Side-chain substitutions in a minibinder against a Bacteroidota glyoxalase

The starting design was an 88-residue minibinder modelled against a largely helical surface of a Bacteroidota glyoxalase, possibly a single domain of that protein. No binder was made or assayed, and all structures and outcomes were computed.

Target sequence: MSAQTEKATDSLALIRNYLLDIQKAVNTKQPQKHKVAKLDSLIRLATKQQAVFERNLSPVLKNKREVVAMESSLNFILQSMVLYKTGIKNSQSRSAHAETLYLNKNISILANKITYYCKTAK

Starting design: MKKKMSKKDRKRAQKLLKKLIRVLRKAKKLAKKAQDGDPDAEEDLDELEIEALRLADKLWKILVQNGAVSPGVQAILFDIFSPYLSPG

Backbone model:
Amino acid sequence: MSAQTEKATDSLALIRNYLLDIQKAVNTKQPQKHKVAKLDSLIRLATKQQAVFERNLSPVLKNKREVVAMESSLNFILQSMVLYKTGIKNSQSRSAHAETLYLNKNISILANKITYYCKTAK
Amino acid sequence: MKKKMSKKDRKRAQKLLKKLIRVLRKAKKLAKKAQDGDPDAEEDLDELEIEALRLADKLWKILVQNGAVSPGVQAILFDIFSPYLSPG
């Protein structure tokens, strides 16, 4: 395994961990201010590791369907967090609940895909 | 702060959506050929699926940045992508 491949795999493993922490924070009842601060920190960390992952992808891997799909799923989740934070800040319970269900499902799917990819990457 | 969706962004989003639907229809037809044993269809399908994912990324970004997304639209867009994720 090359040093570049190892760095890319390590960044994905960190992203997986940050996504699971986001999921936990979304599902934990806590004051809004604390929840938003925790989510902002985790989103920042995941975004930083996304940049590390992208820098360590070869041109061939950048265009591989599985990699494009993981990147797209990550982008959907991070952008959806903007909608979730707006919903909780505005006390819109129906909208925030719908976002919670969506985030829970999509984070679980992406976390599993990352685990599979990291175990099979050479 | 009030969000605005420019006429240019609305037109771009509509164009991306039309192109995405066209690509997804092509991908559905090609997936059927691949299931019927056409080996060239599998490679062409990967290219179409990548194109679909990249179009949807651009569309999603525009909609979210302009506040033009409901939870229902968000769920629909993600459901369009779910078949293109690798099985775990």

Along binder helix 2, D46 and E49 formed salt bridges with target R65, I50 and L53 covered target V68, and R54 hydrogen-bonded to target K62 and N63. Binder W60, together with F78 and F81 of helix 3, gathered around target F76. Each variant was built on the best design so far, called the template.

1. F78D made predicted affinity far lower. The phenylalanine had rested against target F76, Y102 and N106, whereas the aspartate variant could not be placed reliably. Burying a carboxylate beside aromatic rings probably cost too much in lost hydration.

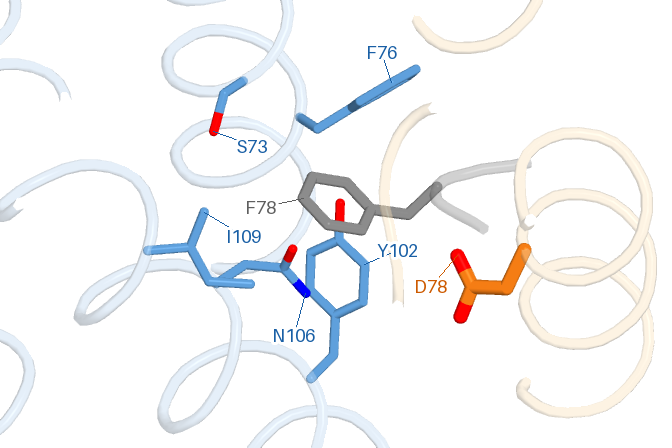
F78D near target F76, Y102 and N106, with the old side chain gray, the new one orange and target residues blue. Throughout, dashed lines are the polar contacts of just the one model drawn; the text counts only contacts that most of the models share.

2. F78S improved predicted binding and became the template. Serine still touched target F76 and Y102 and hydrogen-bonded to target N106. Binder A75, D79 and S82 gained contacts with target Y102, K105 and N106, respectively, although binder L85 left target A69. A small, neutral residue may have let helix 3 settle closer.

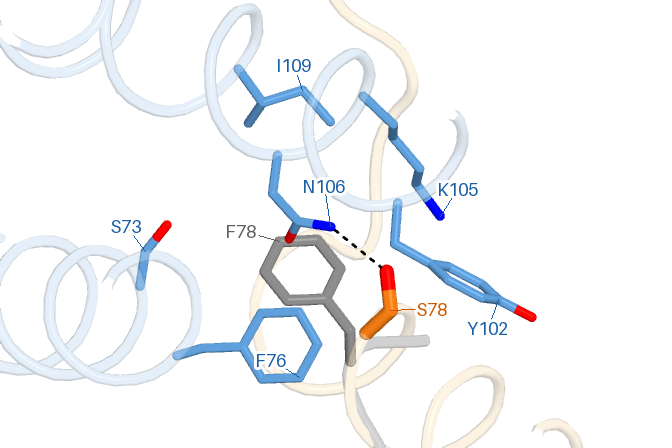
F78S beside target F76, Y102, K105 and N106.

3. E49M+S78L+Y84W was strongly disfavored by the calculation. It removed the groups that bonded to target R65 and N106 and enlarged a ring that had only grazed target I109. No dependable complex emerged, and no single substitution could be blamed.

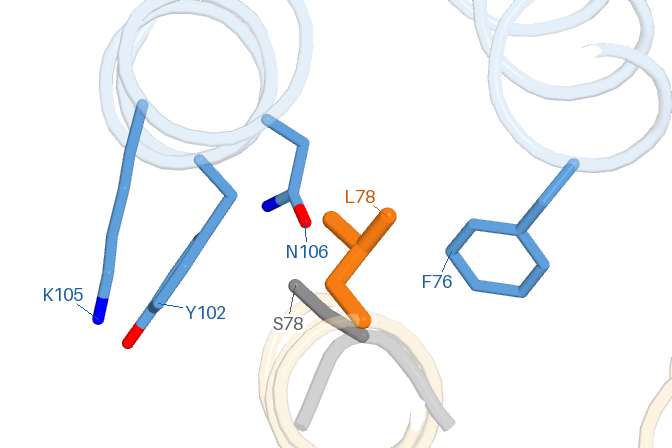
S78L with target F76, Y102, K105 and N106.

4. With L53K, predicted binding was greatly reduced. Leucine had lain against target V68, A69 and S72, while lysine left the binding mode uncertain. This mostly nonpolar patch presumably offered little to compensate a buried charge.

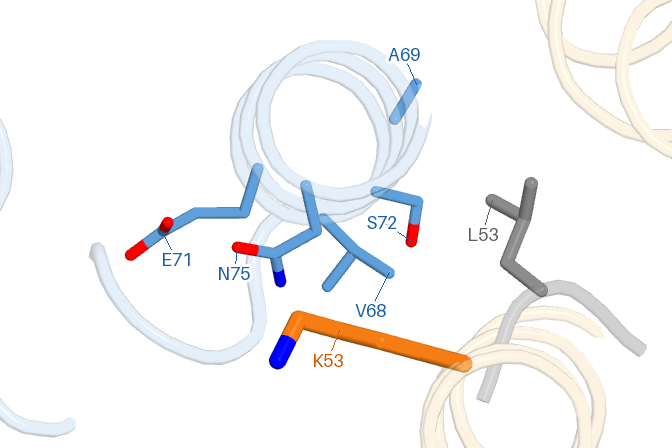
L53K near target V68, A69 and S72.

5. Predicted affinity was much lower for I50F. Isoleucine had fitted against target R65 and V68, but no convincing arrangement was found with phenylalanine. The rigid ring may have been too bulky for that space.

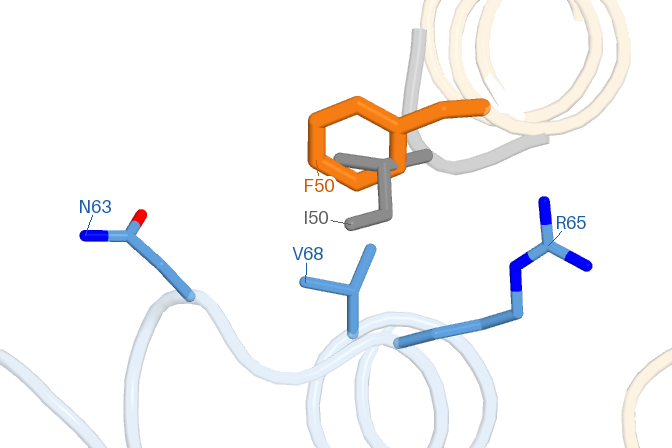
I50F alongside target N63, R65 and V68.

6. The calculation heavily disfavored V64R. Valine had contacted target Q79, V82 and L83, and the variant had no well-defined position on the target. A long, charged side chain probably suited this hydrophobic spot poorly.

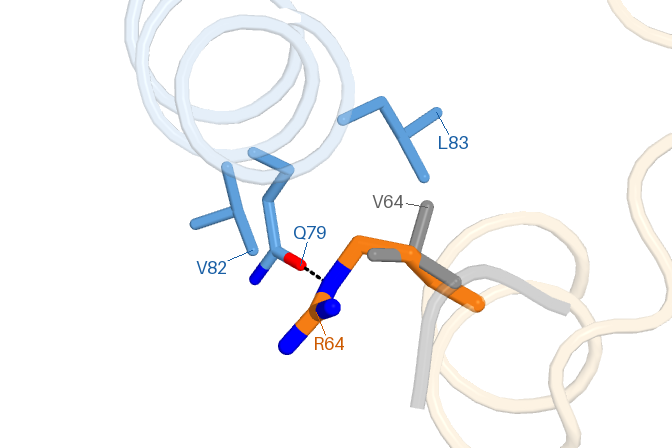
V64R facing target Q79, V82 and L83.

7. W60Y gave higher predicted affinity and was carried forward. Tyrosine preserved the packing against target F76 and Q79, gave up target L83 and hydrogen-bonded to target S80. Pairing an aromatic ring with a hydroxyl apparently outweighed the losses, which included the bond from binder S82 to target N106.

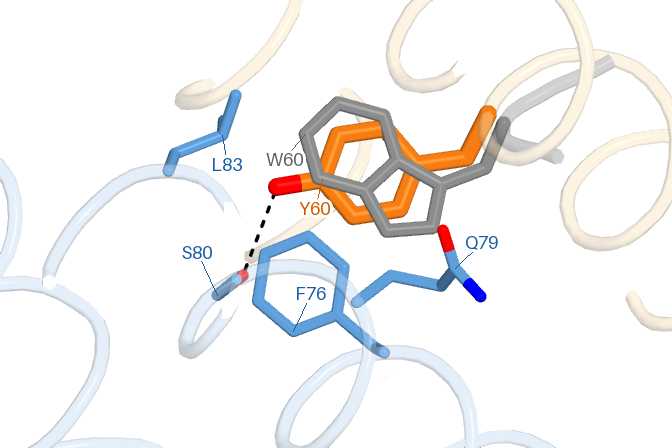
W60Y among target F76, Q79, S80 and L83.

8. S82I left predicted binding essentially unchanged and was not kept. Isoleucine leaned on target K105 and I109, which serine had only brushed, but binder S78 lost contact with target Y102. These effects may have cancelled.

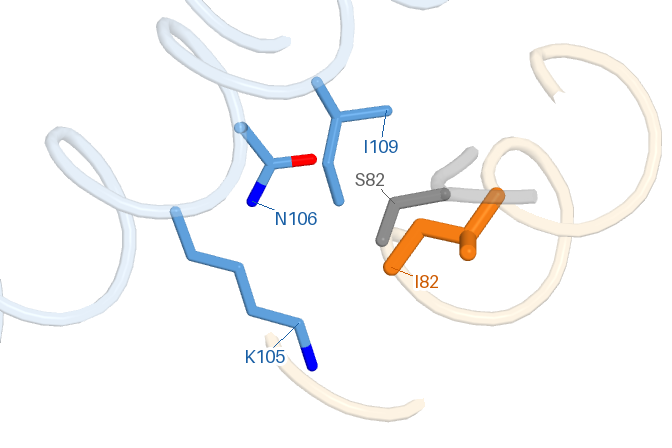
S82I near target K105, N106 and I109.

9. For D46E+Q74R+L77I, predicted affinity was far higher, and all three substitutions entered the template. R74 turned a hydrogen bond with target E99 into a salt bridge, I77 settled against target F76, which leucine had scarcely reached, and binder D57 gained a hydrogen bond to target S72. Meanwhile E46 touched target R65 without the former salt bridge, binder L53 left target S72, and binder S78 lost contacts with target Y102 and N106. This variant alone could not apportion the gain.

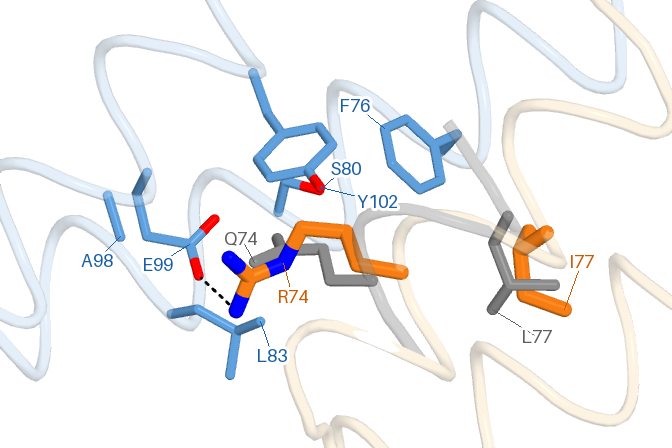
Q74R and L77I with target F76, E99 and Y102.

10. S86Q had little effect on predicted affinity, so serine stayed. Both residues hydrogen-bonded to target K113 through the binder backbone, which probably made the side chain unimportant.

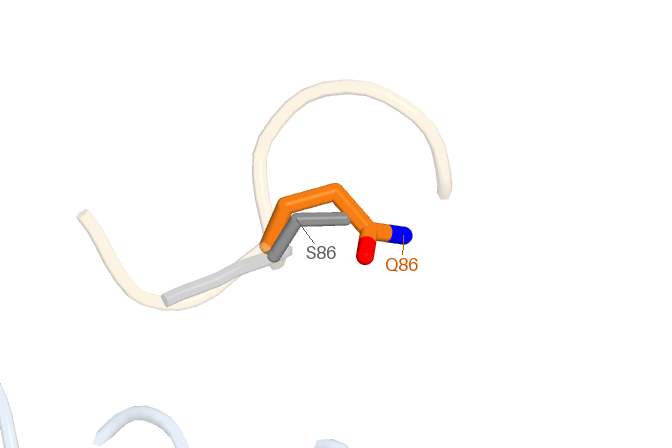
S86Q, with no target residue close enough to be drawn.

11. Predicted binding was about the same after the reversion R74Q, and the template retained arginine. Glutamine maintained contact with target F76 and Y102 and replaced the salt bridge to target E99 with a hydrogen bond. The gain in variant 9 therefore probably arose from D46E, L77I or both.

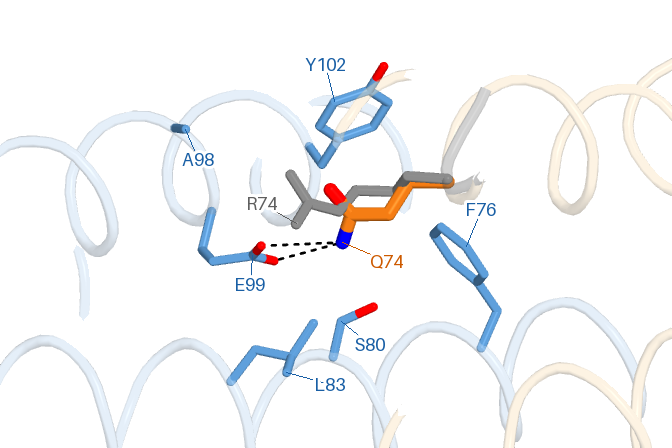
R74Q beside target F76, E99 and Y102.

12. Y84F was neither favored nor disfavored by the calculation and was not adopted. Either ring lay against target R65 and A69, suggesting that the hydroxyl contributed little.

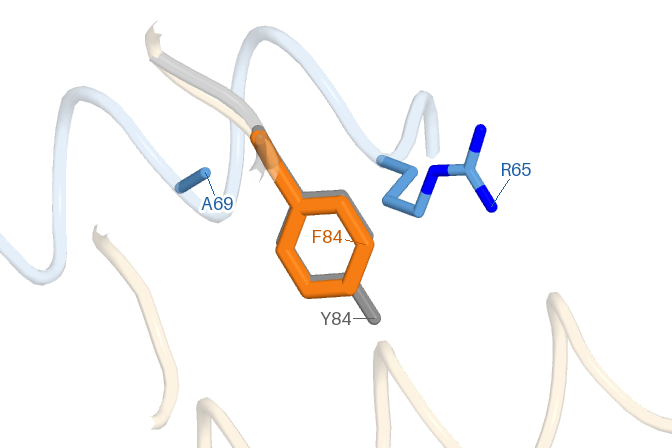
Y84F next to target R65 and A69.

13. S82I, tried on the newer template, again left predicted binding unchanged. Serine had no persistent partner, while isoleucine reached target I109. That contact seemed to add little, and serine remained.

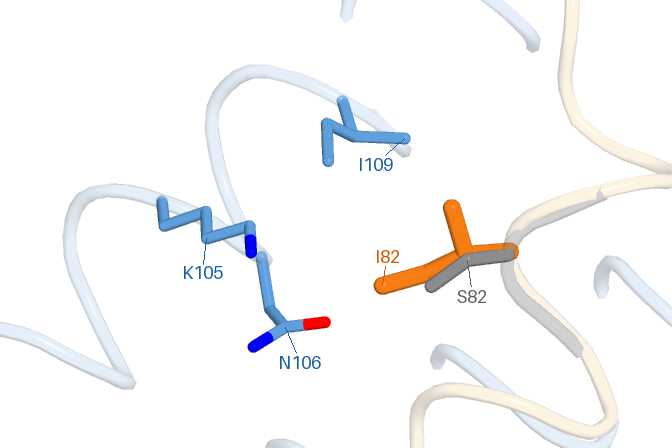
S82I alongside target K105, N106 and I109.

14. P87L sharply reduced predicted binding. Proline had sat against target Y116, whereas leucine merely skimmed target R65 and K113. The interface also shifted: binder D57 lost target S72 as binder L53 regained it, binder D57 and K61 packed against target N75, and binder Y84 left target A69. The rigid proline may have held the terminal loop in register.

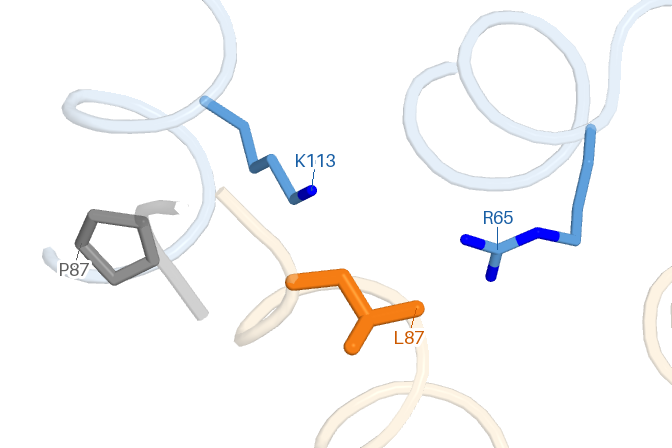
P87L near target R65 and K113, with the old binder superposed on the new pose.

15. With G88N, predicted affinity stayed about level, and glycine was retained. Its faint contact with target Y116 gave way to no lasting contact, suggesting that the terminal residue mattered little.

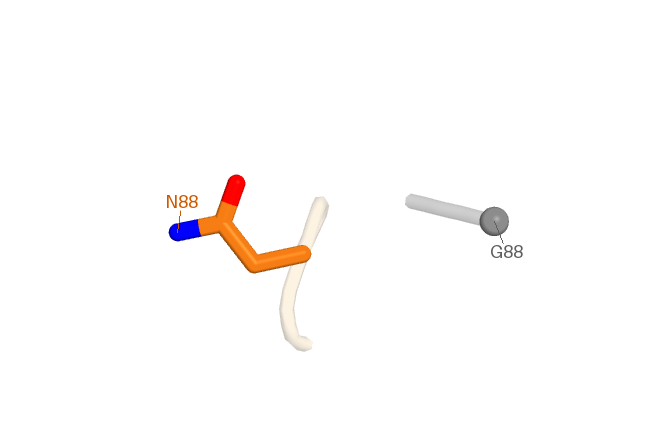
G88N, with the old binder superposed on the new pose and no target residue near enough to draw.

16. I50V made no appreciable difference to predicted binding and was not carried forward. Valine covered target R65 and V68 as isoleucine had. Taken with I50F, this implied a site suited to compact, branched side chains.

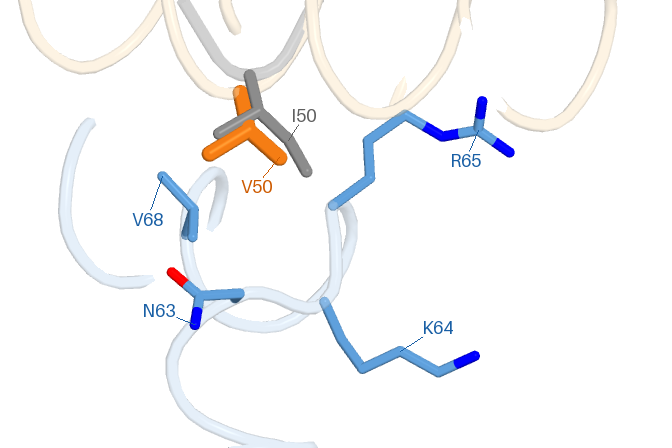
I50V with target N63, K64, R65 and V68.

17. D44A+R74Q+S86Q was neutral in the calculation, and the template stood. Binder position 44 had no stable partner before or after, Q74 hydrogen-bonded to target E99 in place of the salt bridge, and the backbone bond to target K113 persisted. As in variant 11, the backbone of binder P71 gained a hydrogen bond to target Y102, without evident benefit.

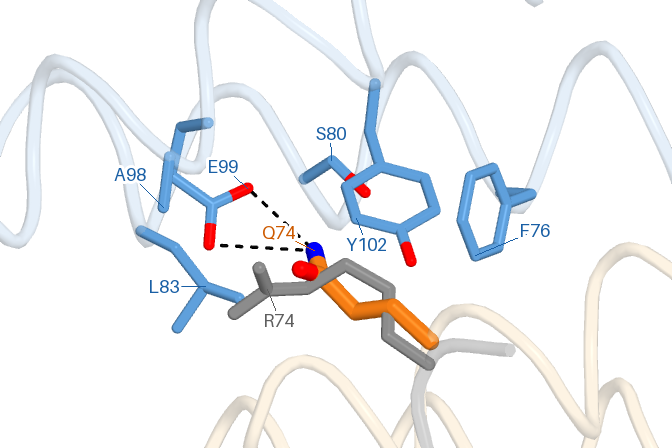
R74Q among target F76, A98, E99 and Y102.

18. L53A+R54L+Y84F gave much lower predicted affinity. Alanine lost most of the packing around target V68 and A69, and L54 could not reproduce the hydrogen bonds to target N63 and the K62 backbone. Binder E49, L85 and S86 also lost contacts, although binder F84 and S78 gained some. Since Y84F alone had been neutral, L53A, R54L or both were the likely cause.

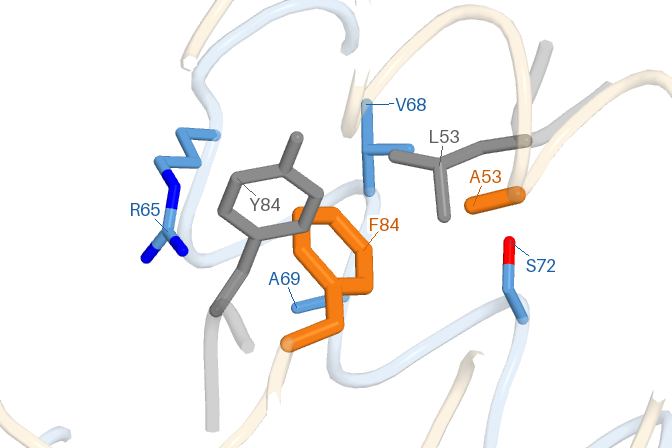
Y84F and L53A near target R65, V68, A69 and S72.

The best design overall was variant 9, carrying D46E+W60Y+Q74R+L77I+F78S relative to the start. Its predicted affinity was far higher than that of the starting design, and its interface was modelled with confidence.

Final design: MKKKMSKKDRKRAQKLLKKLIRVLRKAKKLAKKAQDGDPDAEEDLEELEIEALRLADKLYKILVQNGAVSPGVRAIISDIFSPYLSPG

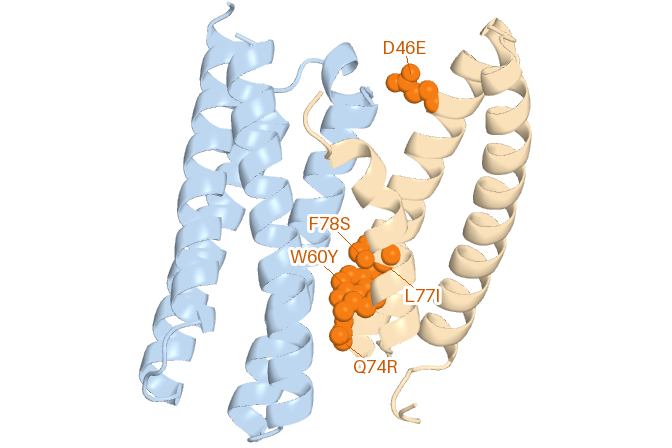
The final complex, with the target pale blue, the binder pale orange and side chains that differ from the start as orange spheres.

The predictions favored a binder that covered the target's nonpolar patches and bordered them with polar bonds. Around target R65, V68 and A69, this meant isoleucine or valine at binder position 50, leucine at 53 and tyrosine or phenylalanine at 84, flanked by acidic residues at 46 and 49 and arginine at 54, though these charged positions were never varied alone. Around target F76, the favored binder had tyrosine at 60 and a small, neutral serine at 78, alongside I77, F81 and either arginine or glutamine at 74 to reach target E99. Binder V64 against target V82 and L83, and binder P87 against target Y116, held the edges, while the substitutions tried at binder positions 44, 82, 86 and 88 made little difference. The calculations argued against lysine at binder position 53, arginine at 64 and aspartate at 78, all charges placed against largely nonpolar surfaces, as well as a bulky ring at 50 and leucine in place of the proline at 87.